# Side Chains and Strand Pairing in a Minibinder against an Archaeal URO-D Domain Protein

A methionine on one of the target's helices lay where two strands and a helix of the binder converged. The target was an archaeal uroporphyrinogen decarboxylase (URO-D) domain-containing protein, and the binder was a 65-residue minibinder.

Target sequence: MDFLKKLARNITKNLIEVAKGWCDAGFEIVTWADDCAYKGRVMFPPAVFHDLIEPIYTTLNMYCHKRGVLTFFHSDGFTEPFFEGLIRSGFDGIQSLEPAAGMDLAHLKEAYGNEVCLIGNLDCSELLPFGKPADVVAATKRCLRVAAKGGGYILGPTTDITDACKPENIKVMMDTLLKHGGYNRQGF

Starting binder sequence: SLKPRVKRDDQVILDFQVGNLSLYVIPNDDGTPEFIIFYYPDGDDDDDEKAKKIIKKLIKLFRRR

A model of the two together, with the target as the first chain:
């Protein structure tokens, strides 16, 4: 454990310099990415995350917050076991919320929607590359229906969009948001 | 500041991730989109240039009426 804690301090020192660079450049949000889960299983026991990873992110997020900068966390997979730790660490948003890995946006909104901004959870591996525009509209409306109420929701694909994604599907996702994205459900 | 725009009280914001960049689409009061690009920590500059080209294409697509 002493070696791992010493390594964590060195990692934190290096990441603080990166965070300082982004804050000095004037960015208002910094996103930290880590793969703590993969395909419906955790990559770390939650106790390891609590002991080693949370202190790193707590220090980084405190630094950014003192600079007036928001922090988001990105990970694919089934990440719900880490939500309380990520919130304790000071993250303002948690991104991806991958439905194929078992992340349920409606449940996450009900359980955590008052504590952290939820960011996601539109599939971009099958829907955006191969789906019909009407399927994209329906999926976007479903995300808004379950997560928009009360604020604290940012809609988006679970991960990077690629050149394989159809431009018309990307366009209708945006158009649907502009038309139906009212937090007070005025568009429903 | 950007914080009010990211946590808007009245409308959902759209986030597109492209490599090390995120493109946020924020609705203005008149319904036109505003675009904000965010960076996050990474060490690969070649991915940034490809990501910038994709984001420029997205902004052009979204400005089409």
């Amino acid at each position: 454990m002493d070696f791992l804690k010493k390594l964590a301090r060195n990692i934190t020192k290096n990441l603080i310099e990166v965070a300082k660079g982004w804050c000095d450049a004037g960015f208002e949000i910094v996103t930290w990415a880590d793969d703590c889960a993969y395909k419906g299983r955790v990559m770390f026991p939650p106790a390891v995350f609590h002991d080693l990873i949370e202190p790193i992110y707590t220090t980084l997020n405190m630094y950014c917050h003192k600079r007036g900068v928001l922090t988001f966390f990105h990970s694919d997979g089934f990440t719900e076991p880490f939500f309380e730790g990520l919130i304790r660490s000071g993250f303002d948003g948690i991104q991806s919320l991958e439905p194929a890995a078992g992340m349920d946006l409606a449940h996450l909104k009900e359980a955590y929607g008052n504590e952290v901004c939820l960011i996601g959870n539109l599939d971009c591996s099958e829907l955006l590359p191969f789906g019909k525009p009407a399927d994209v509209v329906a999926a976007t409306k479903r995300c808004l229906r379950v997560a928009a109420k009360g604020g604290g929701y940012i809609l988006g694909p679970t991960t990077d969009i690629t050149d394989a994604c159809k431009p018309e599907n990307i366009k209708v996702m945006m158009d649907t948001l502009l038309k139906h994205g009212g937090y007070n459900r005025q568009g429903f | 500041s950007l914080k009010p725009r990211v946590k808007r009280d009245d409308q959902v914001i759209l986030d597109f991730q492209v490599g090390n960049l995120s493109l946020y689409v924020i609705p203005n009061d008149d319904g036109t989109p505003e675009f904000i690009i965010f960076y996050y920590p990474d060490g690969d500059d070649d991915d940034d240039e490809k990501a910038k080209k994709i984001i420029k294409k997205l902004i052009k697509l979204f400005r089409r009426r």

All structures and judgements of binding here came from prediction, and none was measured.

At the start, binder residues 12 to 17 ran along the target, hydrogen bonding to the backbone of its G181, L155 and I161. Binder L14, V25 and F62 surrounded the methionine, M174, while the binder's first helix lay against target I29 and L70. Each round mutated the baseline, meaning the best design so far. Mutated positions always belong to the binder, and the residues they contact belong to the target.

## The loop entering the first strand

Round 1 changed V to W at position 12. The valine sat among target L144, A148, Y153, I154, L155, L177 and Y183, with a backbone hydrogen bond to G181. Predicted affinity fell. The variant could not be placed reliably on the target, probably because the indole was too large for so enclosed a pocket.

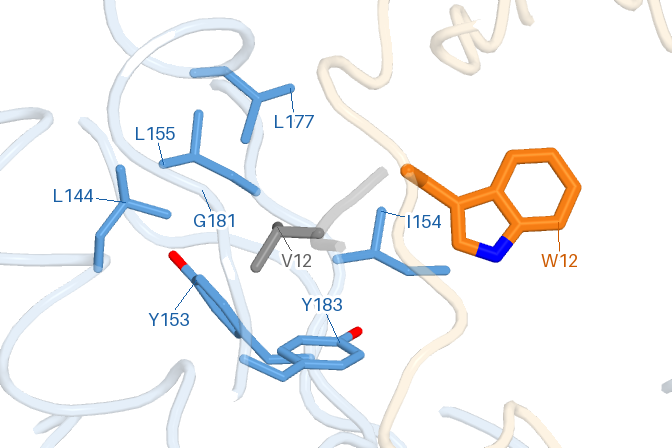
V to W at position 12, overlaid on the earlier pose, with the old side chain gray, the new one orange and target residues including L144, Y153 and L177 blue. Dashes in these pictures mark polar contacts in a single prediction; the text counts only contacts that most of the models share.

Round 2 combined I to E at position 13, L to I at position 14 and V to A at position 25. I13 had rested on target I154 and paired with the L155 backbone, L14 had contacted L155, M173, M174 and L177, and V25 had touched M174. The variant came out behind in the prediction, with no dependable binding arrangement. Charge beside a hydrophobic strand, altered branching or lost bulk could each have been responsible.

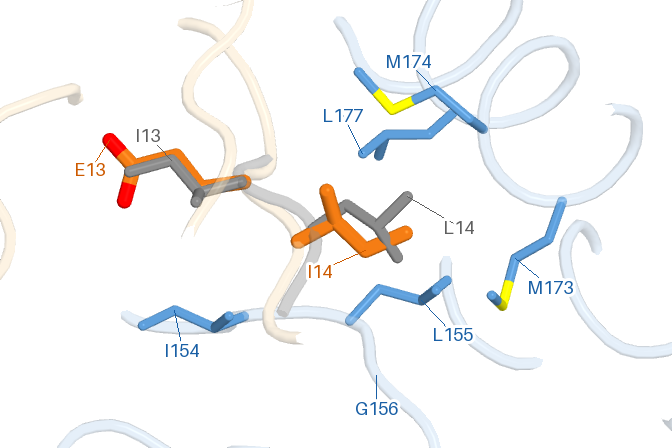
I to E at position 13 and L to I at position 14, with target I154, L155, M173, M174 and L177.

## The third strand

Round 3 introduced G to R at position 31, F to E at position 38 and, in the second helix, I to R at position 54. The original residues only grazed target L178, I29 and D163, respectively. The predicted effect was positive, and this design became the baseline.

R31 found no stable partner. E38 lay against target F27 and E28 and hydrogen bonded to the backbone of E28 and I29, despite the nearby like charge. R54 formed a salt bridge with D160 and a hydrogen bond to the I161 backbone, while binder P41 and D42 reached target T31 and A33. Exchanging marginal hydrophobic contacts for directed polar ones plausibly helped, although no mutation was isolated.

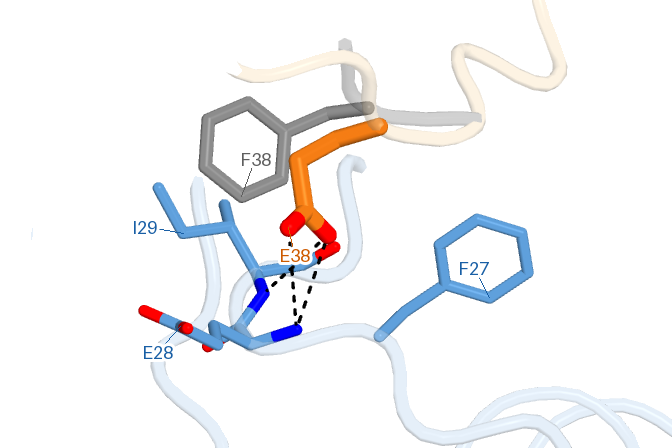
F to E at position 38, with target F27, E28 and I29.

Round 4 made the reversion R to G at position 31, together with Y to A at position 39 and P to A at position 41. R31 had no lasting contact, Y39 leaned on target W22 and F27, and P41 on W22 and T31. Predicted affinity rose sharply, and all three mutations were kept.

G31 again brushed L178. A39 retained the tyrosine's partners, added V30 and formed backbone hydrogen bonds with I29 and T31. A41 continued the pairing with T31 and A33 and touched W32. Proline lacks an amide hydrogen and tyrosine is bulky, so the alanines may together have let the binder and target strands close up.

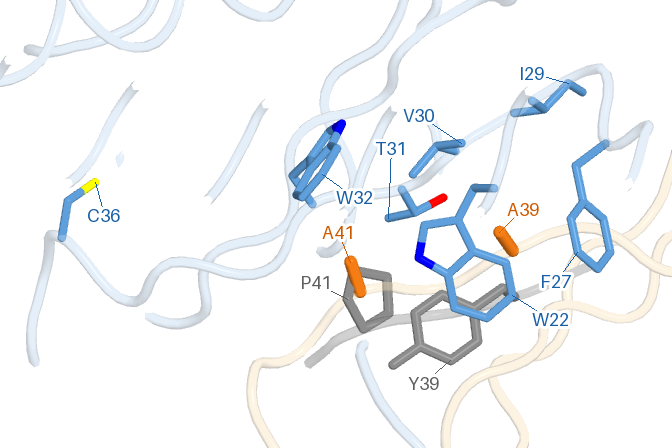
Y to A at position 39 and P to A at position 41, with target W22, F27 and I29 through W32.

## The second helix

Round 5 tested L to W at position 61, where leucine met target P167, I170 and K171. The variant was predicted to bind more weakly. Tryptophan kept P167 and K171 but lost I170, suggesting that its rigid ring settled less well against this helix.

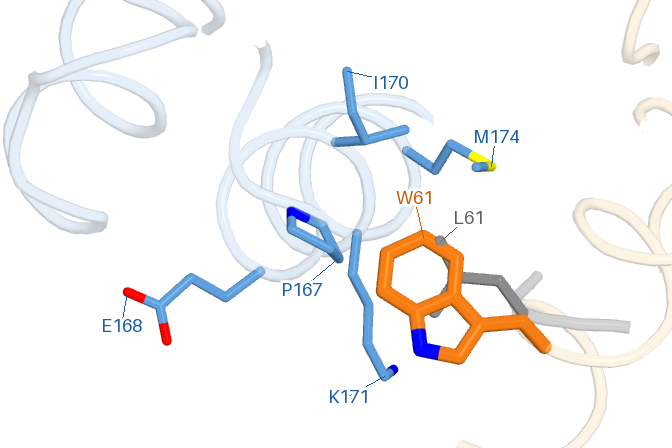
L to W at position 61, with target P167, I170 and K171.

Round 6 changed F to L at position 62, whose ring had covered target I170, K171 and M174. This design came out ahead in the prediction and replaced the baseline. Leucine touched only M174, and binder L61 lost target K171, but binder P33 gained M174 amid other small rearrangements. The smaller side chain may have eased crowding, though the contacts alone did not explain the gain.

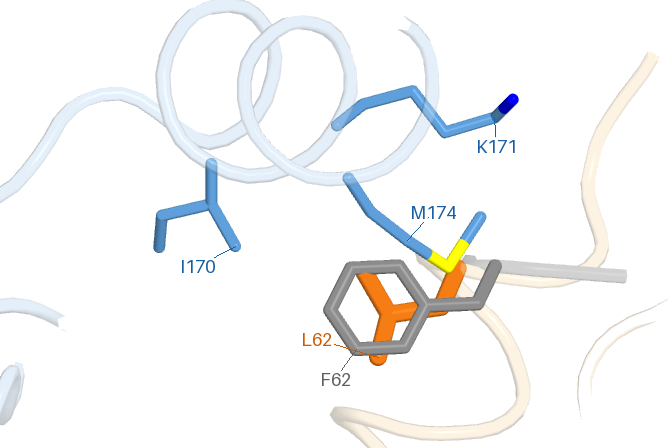
F to L at position 62, with target I170, K171 and M174.

## The surfaces around target E28 and M174

Round 7 substituted E to M at position 38. The glutamate had contacted target F27, E28 and I29, hydrogen bonding to the backbone of the latter two. The predicted effect was negative. Methionine lost those bonds and the F27 contact, and binder S1 and L2 lost their hydrogen bonds to E28. The glutamate's interactions apparently outweighed its charge repulsion.

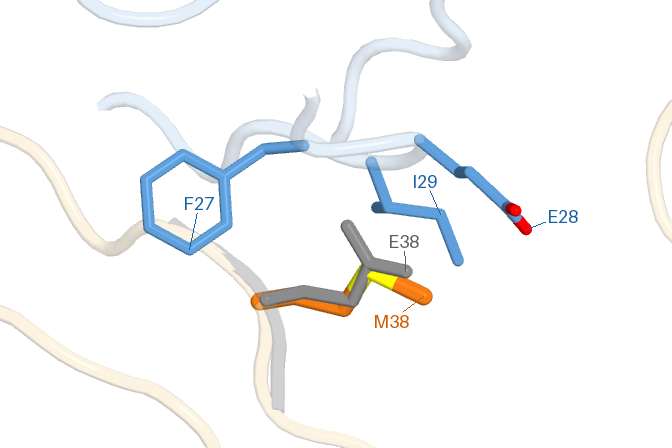
E to M at position 38, with target F27, E28 and I29.

Round 8 joined V to T at position 25, P to A at position 33 and L to F at position 62. Each old residue touched target M174, and P33 also reached L178. Predicted affinity fell steeply. Neither T25 nor A33 held a contact, whereas F62 met M174 and L178. Phenylalanine had already proved the less favored choice at position 62, and thinning the hydrophobic cover over M174 probably added to the cost.

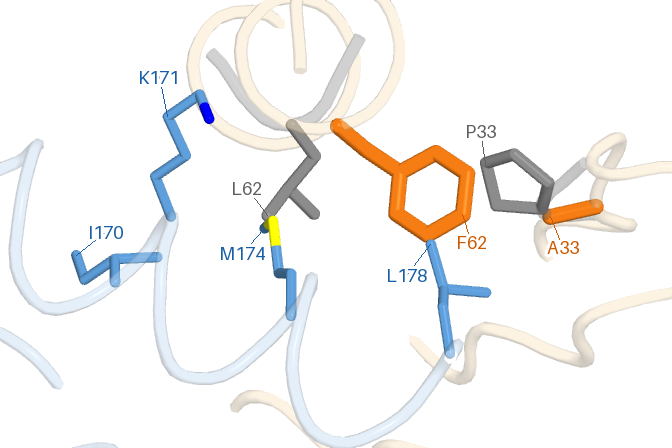
L to F at position 62 and P to A at position 33, with target I170, K171, M174 and L178.

## The loops and flanking helices

Round 9 made the mutation G to N at position 43, a loop site with no persistent target contact. Predicted affinity was essentially unchanged, and the baseline stood. Asparagine likewise found no partner, consistent with a position outside the interface.

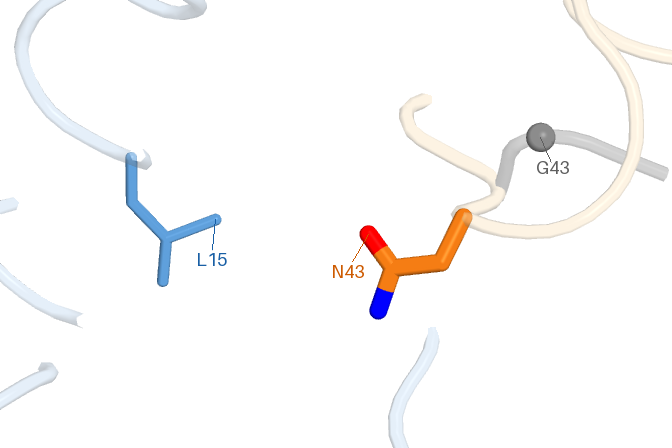
G to N at position 43, with target L15.

Round 10 reversed a charge with D to K at position 9, where aspartate touched target G150. The predicted effect was neutral, and the mutation was not retained. Lysine made the same contact, so charge seemed to matter little here.

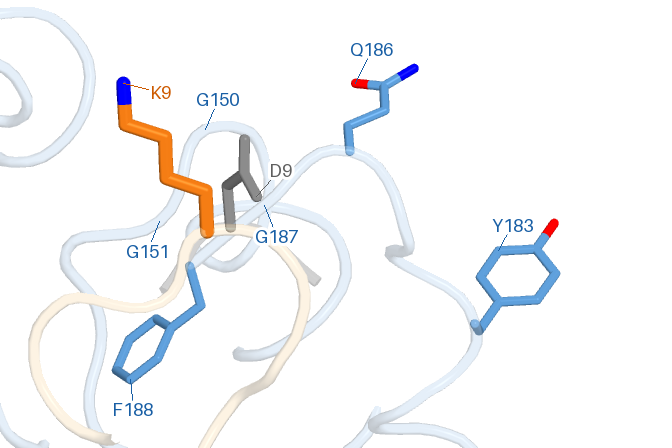
D to K at position 9, with target G150, G151 and Y183.

Round 11 combined K to H at position 3, I to D at position 37 and L to W at position 58. K3, in the first helix, had contacted target E28 and L70 and bonded to the G68 backbone. I37, in the third strand, skimmed F27, and L58, in the second helix, rested on I161. The variant came out far behind in the prediction.

H3 kept only L70, D37 brought negative charge beside E28, and binder S1 and L2 lost their bonds to that glutamate. W58 spread across I161, C165, P167 and I170. Disruption around target E28 was a likely cause, although strain from the tryptophan could not be excluded.

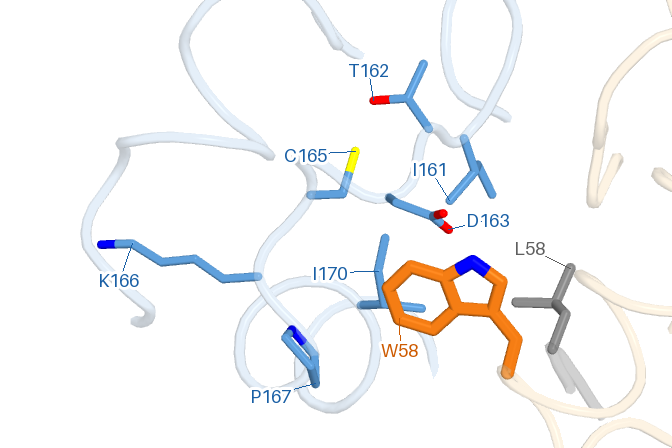
L to W at position 58, with target I161, C165, P167 and I170.

Round 12 returned to the aspartate beside target G150 with D to S at position 9. The variant came out level in the prediction, leaving the baseline in place. Serine also touched G150, a contact that apparently needed no charge.

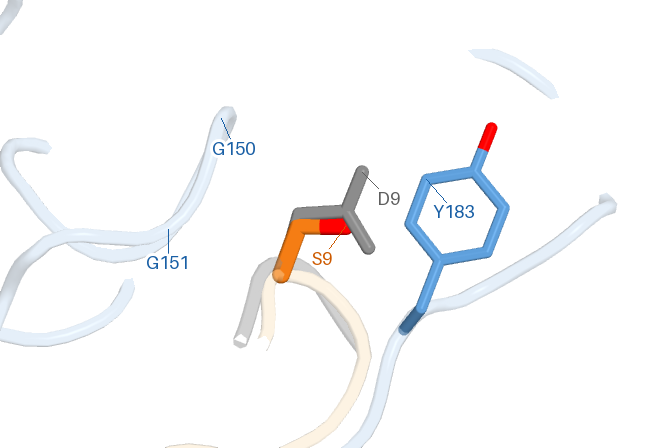
D to S at position 9, with target G150, G151 and Y183.

Round 13 lengthened that same neighbour of G150 through D to E at position 9. Predicted affinity scarcely moved, and aspartate stayed. Glutamate left G150 and only brushed G151 and Y183, implying that the original contact contributed little.

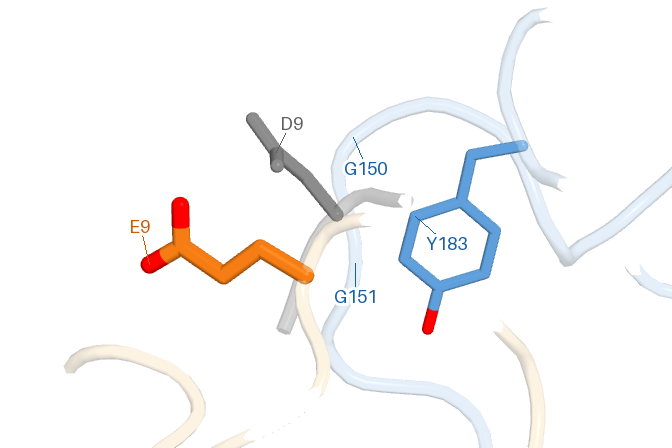
D to E at position 9, with target G150, G151 and Y183.

## The first strand and its neighbours

Round 14 brought together D to N at position 9, F to L at position 16 and P to D at position 27. D9 had touched target G150, F16 had nestled among P157, I161, I170 and M173, and P27 had lain on L177 and L178. The variant was predicted to bind far more weakly.

The binder shifted on the target, leaving N9 in faint contact with L70. L16 no longer reached I170 or M173, and D27 lost L177 while forming a salt bridge with R185. Since position 9 had tolerated other substitutions, lost hydrophobic packing at position 16, position 27 or both was the likelier explanation.

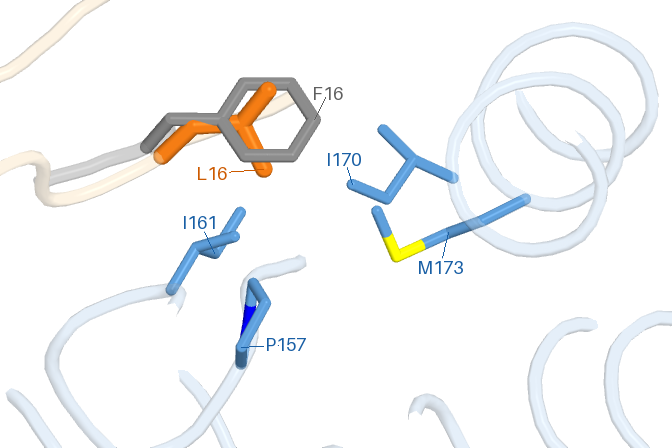
F to L at position 16, with target P157, I161, I170 and M173.

Round 15 comprised D to S at position 9, D to L at position 15 and N to A at position 20. D9 had contacted target G150, D15 had touched I119 and paired with the L155 backbone, and N20 had grazed W22. Predicted affinity fell.

The new leucine preserved the aspartate's contacts and added Q95, while S9 only skimmed Y183 and A20 had no regular partner. Binder S1 and L2 again lost their bonds to target E28. Serine alone had been neutral, which pointed toward position 15 or 20, but the local contacts offered no clear reason.

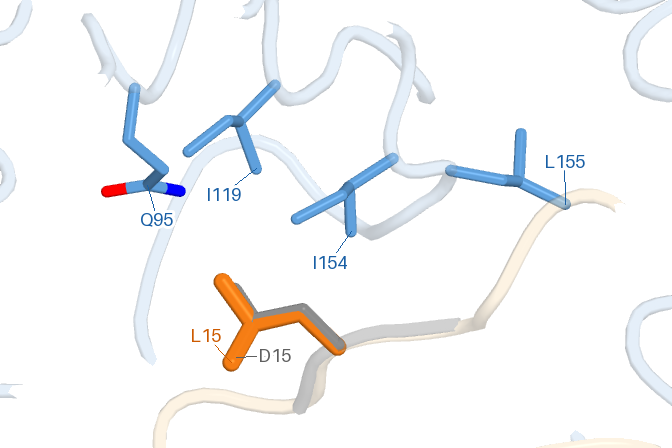
D to L at position 15, with target Q95, I119, I154 and L155.

## The interface as a whole

The best design was the baseline established in round 6, which had a confidently modelled interface and was predicted to bind far more tightly than the start. It carried F to E at position 38, Y to A at position 39, P to A at position 41, I to R at position 54 and F to L at position 62.

Final binder sequence: SLKPRVKRDDQVILDFQVGNLSLYVIPNDDGTPEFIIEAYADGDDDDDEKAKKRIKKLIKLLRRR

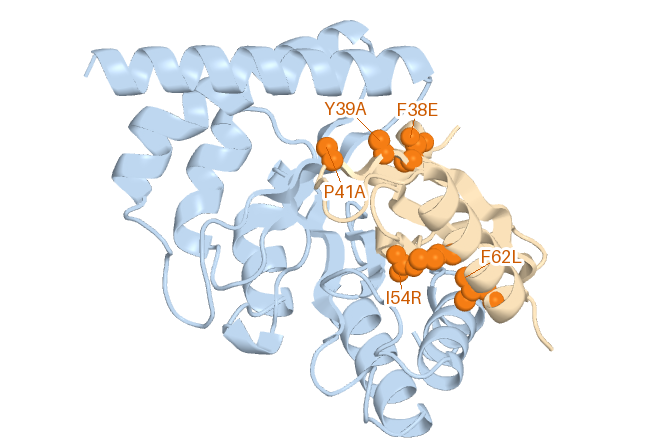
The final complex, with the target pale blue, the binder pale orange and side chains that differ from the start as orange spheres.

The predictions favored a binder that paired its backbone with two stretches of the target. Along target L155, they favored a compact valine at position 12 and, on the evidence of combined mutations, hydrophobic residues at 13 and 14 and phenylalanine at 16. Along target I29 to A33, they favored a hydrogen-bonding glutamate at 38 and alanines at 39 and 41, the latter two tested only together.

Against the target helix bearing M174, leucine was preferred to the aromatic residues tried at 61 and 62, with binder V25, P27 and P33 completing the nonpolar cover. Arginine at 54 complemented target D160, though its separate contribution was untested, and positions 9 and 43 tolerated every substitution tried alone. The predictions argued against tryptophan at 12 or 61, against polar replacements in the hydrophobic patches, and against changes that loosened the binder's hydrogen bonds around target E28.